Q: The target is the addiction module toxin RelE from the Parcubacteria group, with this sequence: MIVLRTRQFTKKLPKLPPHIRVALAERLRLFTKEPRHLLLNDHALHGEWLHLRSINITGDYRLIYEVLDDGIVRLIDVDTHHNLYGS

The starting design is a 90-residue minibinder: QSKKLSPTKRALYKIQKKKGKKLYEKGKKKGADPKILKELKKVLEKDDESEGFKLFGLNLILIAGKGIDPKDVEEEDEEYEKVVKKIKAQ

The two are predicted to dock like this:
Amino acid sequence: MIVLRTRQFTKKLPKLPPHIRVALAERLRLFTKEPRHLLLNDHALHGEWLHLRSINITGDYRLIYEVLDDGIVRLIDVDTHHNLYGS
Amino acid sequence: QSKKLSPTKRALYKIQKKKGKKLYEKGKKKGADPKILKELKKVLEKDDESEGFKLFGLNLILIAGKGIDPKDVEEEDEEYEKVVKKIKAQ
Repeated sequence: MIVLRTRQFTKKLPKLPPHIRVALAERLRLFTKEPRHLLLNDHALHGEWLHLRSINITGDYRLIYEVLDDGIVRLIDVDTHHNLYGS
Repeated sequence: QSKKLSPTKRALYKIQKKKGKKLYEKGKKKGADPKILKELKKVLEKDDESEGFKLFGLNLILIAGKGIDPKDVEEEDEEYEKVVKKIKAQ
């Protein structure tokens, strides 16, 4: 699996709390080995997020990504559920 | 070996490797975490395309740590955008 990132995603990395950065790395490792693992809760998004997917990083943080091709994904954003989806 | 990687995946690996080499040099100059730098050096020297995710993860940790400016990573990404554009045009 090849993992790419957007400029938007990259700019958020130094702003993440340290424990979230550790969790992100762990969940990405798990994602490349076992993309259907229950902890990831990998699922398609709808509405304004059409064609994007989400995995869980922690109880509150989500990783938004897109599939560019078989075995190639691009990380779009990472943030709390609140900040990503509103309110 | 690169036998199982598509031309697109190999091109992306080469871009990530080039970025990793730059991050390694900048991390040394900026005093980034020496344990992460050592691991990144090992992955770069091994040059195993099947370890592309490990290379990405180490680059991510360095970018997220102090001492590396995320702008330095994005300025050299024109080759990357060319590959993404080709994928999306298919």

Where do they meet?

A: The binder's helices 1 and 4 lie against target strands bearing Ile2, Leu4, Leu68 and Ile72. Its helix 3 reaches from target Val3 across to the target helices carrying Leu13, Arg21 and Leu28. All structures and binding effects here are computed, not measured.

Q: How does binding shift, if at all, with F56I in the binder?

A: It isn't predicted to shift. In helix 3, Phe56 rests against target Val3 and Leu75; isoleucine keeps Val3 and trades Leu75 for Ile2. Another sizeable hydrophobic side chain apparently serves about as well. The starting design remains the reference, the best so far.

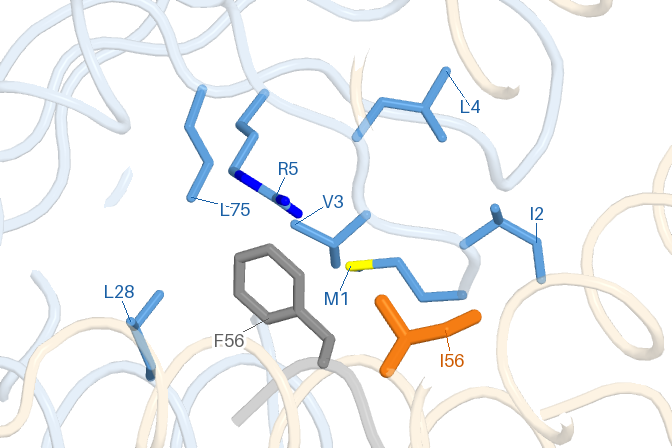
F56I near target Ile2, Val3 and Leu75, with the old side chain gray, the new one orange and target residues blue. The close-ups each come from a single predicted structure, whose polar contacts are dashed; some don't hold up in repeat predictions, and the text doesn't count them.

Q: Do K9Q and G57I make a better or a worse binder?

A: A far better one, by prediction, and it becomes the reference. In helix 1, Gln9 keeps lysine's contacts with target Ile2 and Ile72, while its hydrogen bond moves from the backbone of target Asp70 to that of Gly71. In helix 3, Ile57 reaches target Leu28, where glycine has no steady contact. Either the new bond or the added hydrophobic surface could be responsible.

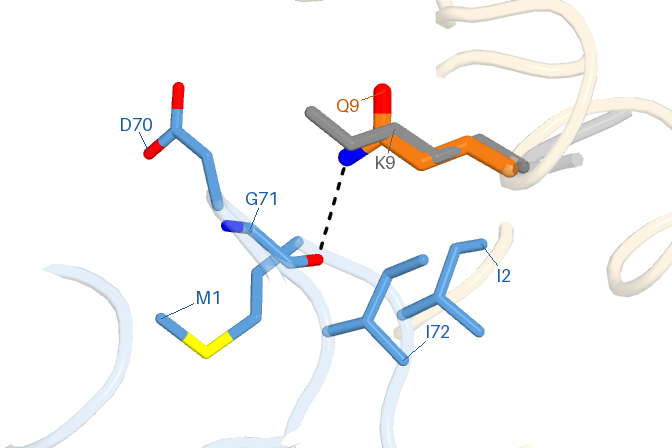
K9Q beside target Ile2, Asp70, Gly71 and Ile72.

Q: How do you rate I61L with Y80T?

A: Beneficial, the prediction says, so both carry forward. Leu61 in helix 3 grazes target Ala25, whereas isoleucine has no lasting contact. In helix 4, the smaller Thr80 meets target Leu4, as tyrosine does. These small differences don't explain the gain.

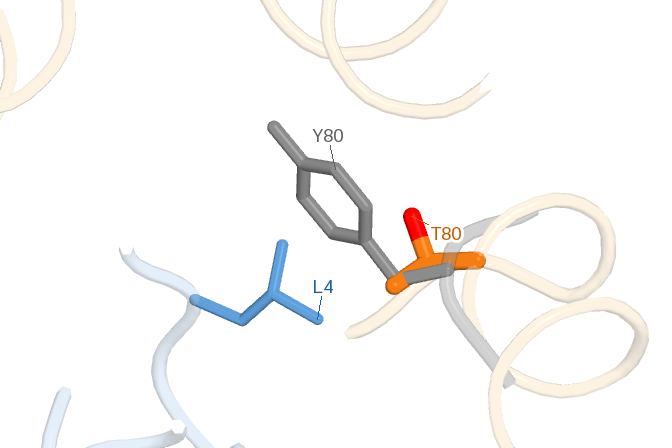
Y80T next to target Leu4.

Q: Is binding increased, decreased or unchanged by L12M with I57L?

A: Sharply decreased in the model. Leu12 in helix 1 nestles among target Ile2, Leu4 and Ile72, and methionine loses Ile72. Binder position 57 switches from target Leu28 to Ala25, and binder Gln9 loses its backbone partner. Both mutations stay hydrophobic, which suggests that shape matters at one or both positions.

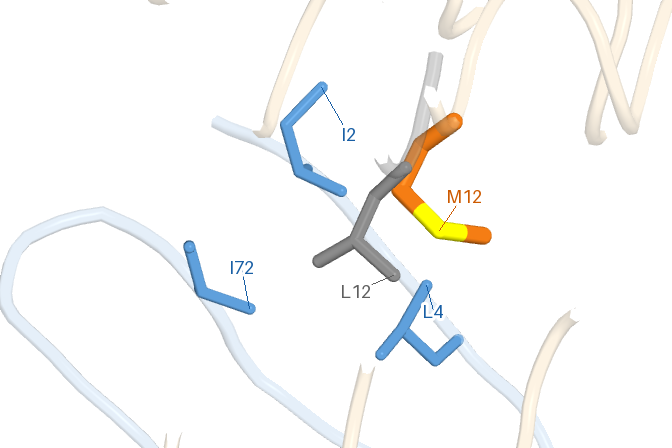
L12M among target Ile2, Leu4 and Ile72.

Q: Tighter or looser binding after A64Y?

A: Looser, as modelled. Ala64 in helix 3 touches target Leu13 and Arg21, and its backbone hydrogen-bonds to that arginine. Tyrosine keeps both neighbors but loses the bond, and binder Ile63 comes off target Leu13. The ring may be too bulky for the helix to sit as before.

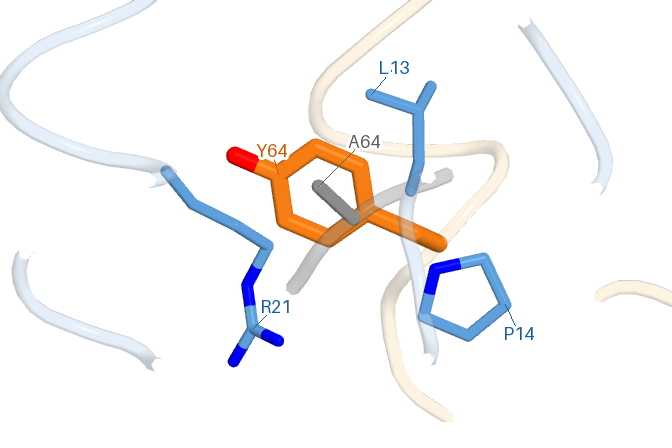
A64Y with target Leu13, Pro14 and Arg21.

Q: Would a variant with E76W and K88R bind better or worse than the reference?

A: Neither; it is predicted to be about the same, so the reference stands. Both sit in helix 4. Trp76 only brushes target Arg7, where glutamate has no steady contact. Arg88, like lysine, forms a salt bridge with target Glu66 while lying near the positive target Arg74, so the charge pattern is preserved.

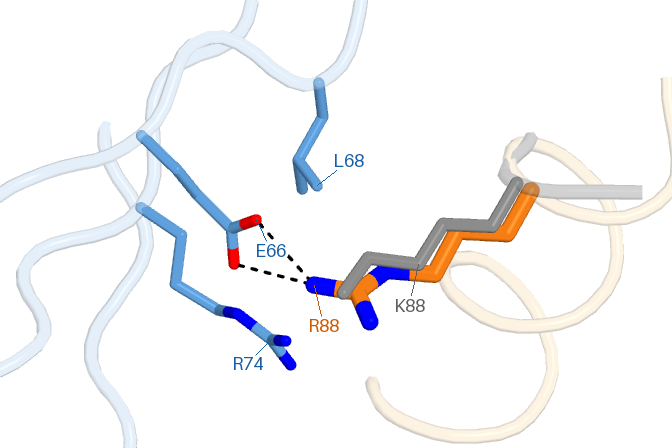
K88R near target Glu66, Leu68 and Arg74.

Q: Which way, if any, does binding shift with F53L and F56M?

A: Downward, according to the prediction. In helix 3, Phe53 spans target Val3, Leu28, Arg29 and Thr32, and leucine retains only Thr32. Phe56 covers target Val3, Leu4, Arg5 and Leu75 in this reference, and methionine retains only Val3. Losing packing with little in return probably hurts, though the mutations' shares can't be separated.

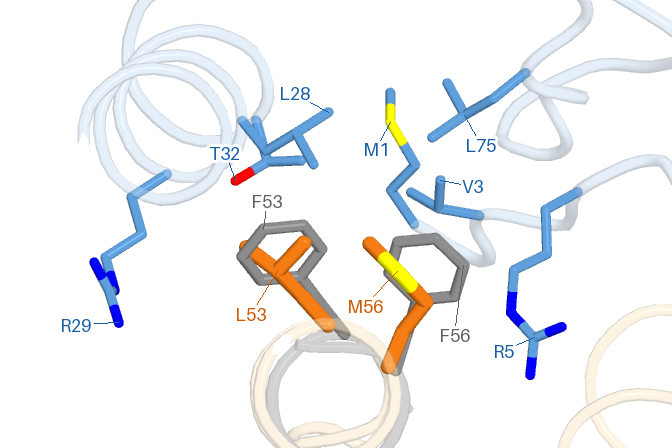
F53L and F56M with target Val3, Leu28, Thr32 and Leu75.

Q: Is it a better or a worse binder with Q9N and Y13P?

A: A far worse one is predicted. The shorter Asn9 hydrogen-bonds to target Asp69 instead of the Gly71 backbone and loses target Ile2. Pro13 sits against that isoleucine, which tyrosine only skims, but proline lacks the backbone hydrogen a helix relies on and may distort helix 1. Binder Thr8 also leaves target Ile72.

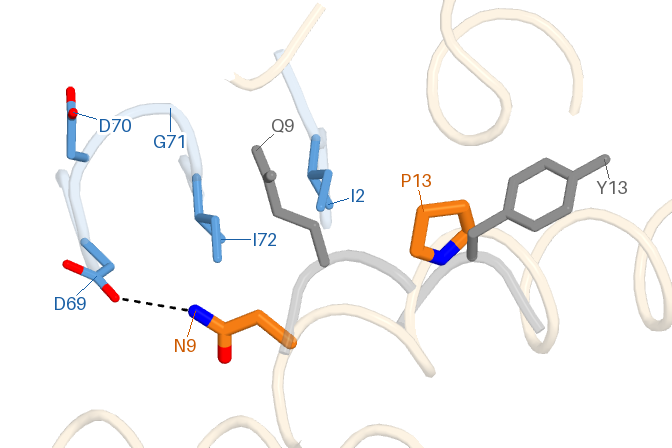
Q9N and Y13P near target Ile2, Asp69, Gly71 and Ile72.

Q: What is your rating of Q9F, Q16M and E74Q together?

A: Very harmful to predicted binding. In helix 1, Gln9 and Gln16 hydrogen-bond to the target backbone at Gly71 and Val3. Phe9 adds contact with target Met1 and Met16 leans on target Ile2, but neither side chain can make those bonds. Position 74 in helix 4 goes from no steady contact to a glancing one with target Arg7. The lost bonds are a plausible cause.

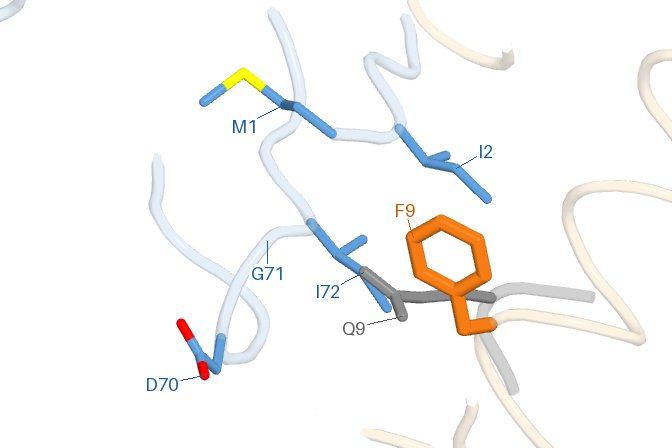
Q9F beside target Met1, Ile2, Gly71 and Ile72.

Q: How would you classify the effect of V84W on binding?

A: Greatly decreased, as computed. Val84 in helix 4 sits on target Leu68, and tryptophan reaches Ile72 as well. However, binder Ile87 loses target Leu68, and binder Lys88 loses its salt bridge with target Glu66. The large ring seems to gain contact by displacing its neighbors.

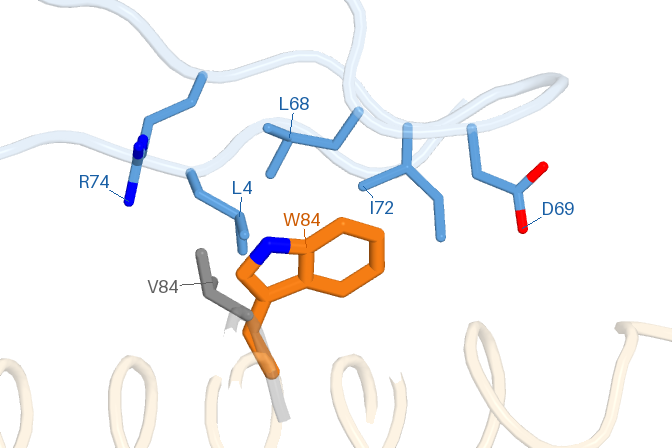
V84W with target Leu68, Ile72 and Arg74.

Q: Does F53E make binding tighter or looser?

A: Tighter in the prediction, making this the reference. Glu53 gives up the ring's contacts with target Val3, Leu28 and Arg29 but keeps Thr32, and it lies against target Met1 and hydrogen-bonds to its backbone. Binder Ile57 and Leu61 also settle onto target Arg29 and Ala25, respectively. Polar bonding at the start of the target chain, with this adjusted packing, appears to outweigh the ring.

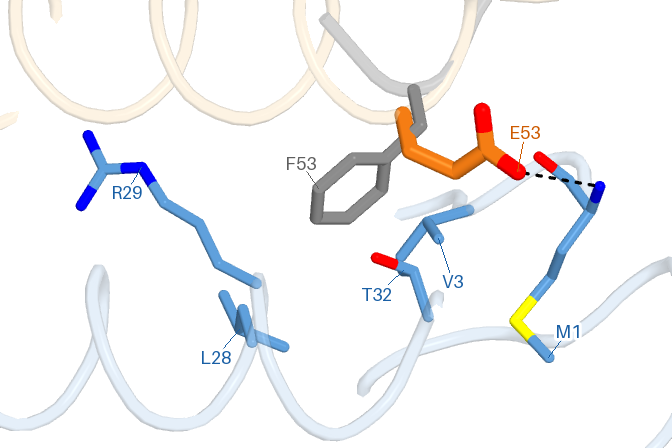
F53E near target Met1, Val3, Leu28 and Thr32.

Q: Would I63L with V73W bind better or worse than the reference?

A: Worse, the model indicates. Ile63 in helix 3 lightly touches target Arg5, Thr10 and Leu13, while leucine grazes only Arg5. In helix 4, Val73 skims target Arg5, whereas tryptophan lies against Thr10 and Pro14. Binder Glu76 also gains a salt bridge to target Arg5, so the contacts don't readily explain the decline.

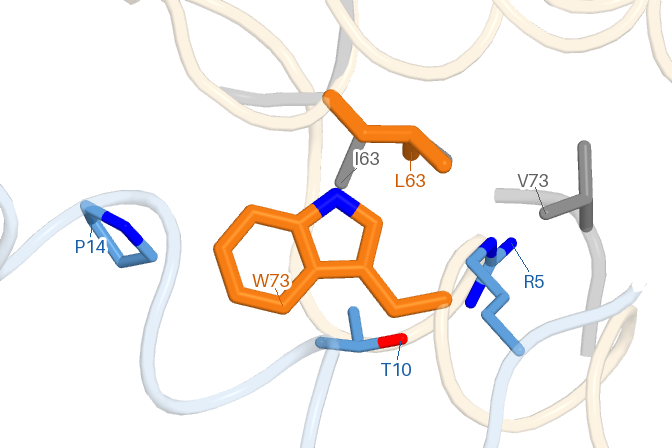
V73W and I63L near target Arg5, Thr10 and Pro14, with the old binder overlaid on the new pose.

Q: Does binding shift with L12I, Q16L and L60G?

A: It is predicted to shift steeply downward. Ile12 keeps leucine's target partners, and position 16 stays in faint contact around target Ile2 and Val3. In helix 3, Leu60 presses against target Phe9 and Leu13, while glycine hardly reaches Leu13. Binder Asp77 also loses its salt bridge with target Arg5. Glycine removes packing and tends to loosen helices, making it a likely contributor, though it isn't tested alone.

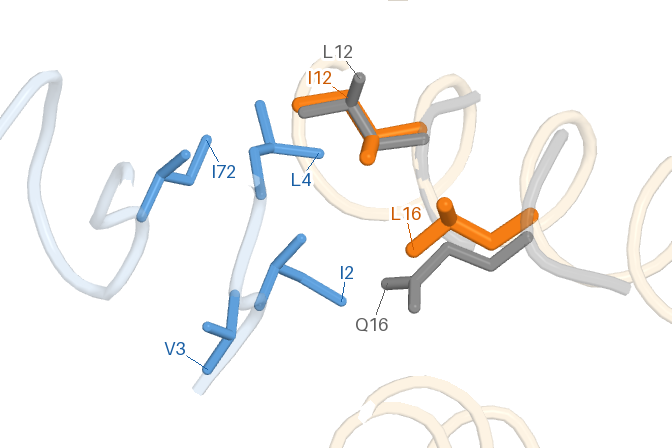
L12I and Q16L with target Ile2, Val3, Leu4 and Ile72.

Q: Does F56G give a better or a worse binder?

A: A worse one, by prediction. Phenylalanine's spread over target Val3, Leu4, Arg5 and Leu75 shrinks to slight contact with Val3, and binder Glu53 loses its bond to target Met1. Since isoleucine is tolerated in the starting design, the need here may be hydrophobic bulk more than a ring.

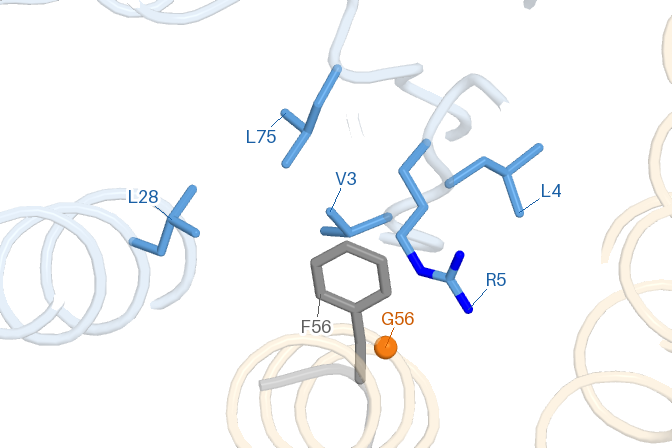
F56G beside target Val3, Leu4, Arg5 and Leu75.

Q: How do F56Y, I57R and I87L rate together?

A: Very harmful, as modelled. Tyr56 leaves target Leu4, Arg5 and Leu75 for Leu28 and Thr32, hydrogen-bonding to the Leu28 backbone. Arg57 loses target Leu28 and puts positive charge beside target Arg29. In helix 4, Leu87 keeps target Leu68 and adds Asp69 and Ile72. Binder Glu53 and Asp77 lose their links to target Met1 and Arg5. Charge repulsion and the redirected ring could both contribute.

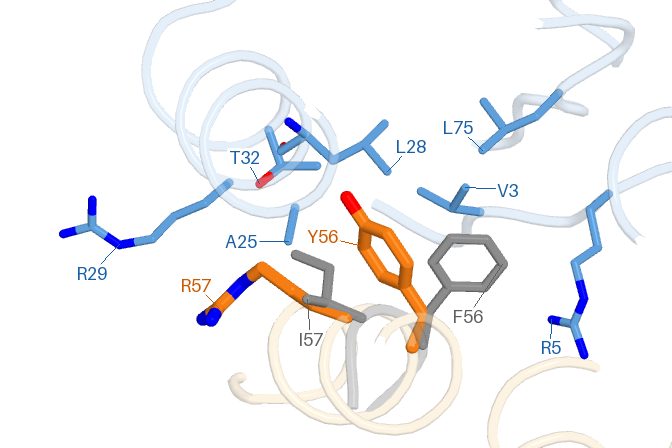
F56Y and I57R with target Val3, Leu28, Arg29 and Thr32.

Q: With K19Q, G52A and L61M, is binding increased, decreased or unchanged?

A: Increased in the prediction, so all three are kept. Lys19 in helix 1 holds a positive charge near target Arg5, whereas glutamine hydrogen-bonds to it. In helix 3, Ala52 brushes target Met1 and Ile2, where glycine has no steady contact, and Met61 trades leucine's firmer contact with target Ala25 for light touches on Ala25 and Arg29. Binder Leu60 loses target Phe9, and binder Ala64 loses target Arg21. Replacing repulsion with a hydrogen bond may outweigh those losses, but no variant isolates it.

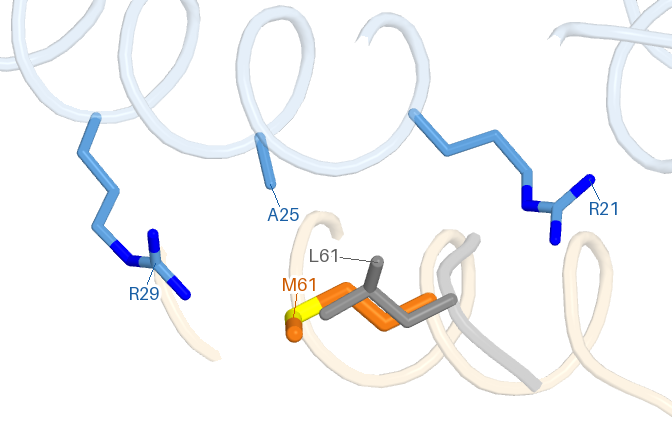
L61M near target Arg21, Ala25 and Arg29.

Q: Which design ranks best overall?

A: That last variant, predicted to bind far better than the start, with a confidently modelled interface. It carries K9Q, K19Q, G52A, F53E, G57I, I61M and Y80T: QSKKLSPTQRALYKIQKKQGKKLYEKGKKKGADPKILKELKKVLEKDDESEAEKLFILNLMLIAGKGIDPKDVEEEDEETEKVVKKIKAQ

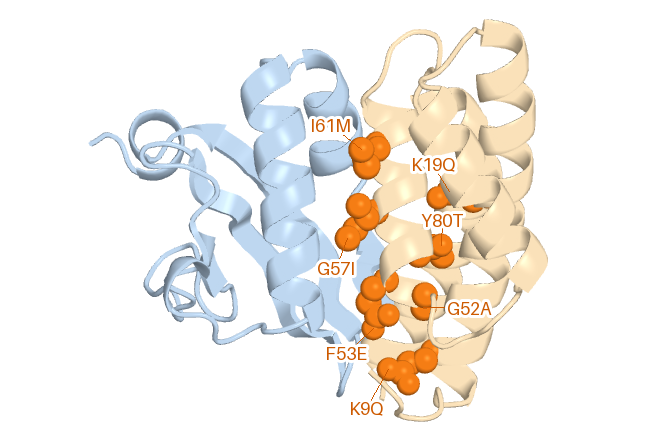
The whole final complex, with the target pale blue, the binder pale orange and side chains that differ from the start as orange spheres.

Q: What does this target want from a binder?

A: The predictions favor a hydrophobic center of well-fitted side chains: binder Leu12 against target Ile2, Leu4 and Ile72, a substantial nonpolar residue at 56 over target Val3, Ile57 on target Leu28, Leu60 on target Leu13, and Val84 and Ile87 on target Leu68.

Around that center they favor polar partners. Binder Gln9, Gln16 and Glu53 bond to the target backbone at Gly71, Val3 and Met1, and a neutral Gln19 meets target Arg5. Binder Asp77, Glu81 and Lys88 pair with the opposite charges of target Arg5, Arg74 and Glu66.

In the binder, they disfavor large rings at 64 and 84 and glycine at 56. With less certainty, because these mutations come in groups, they also disfavor glycine at 60, proline within helix 1, positive charge facing target Arg5 or Arg29, and giving up hydrogen bonds to the target backbone for extra hydrophobic contact.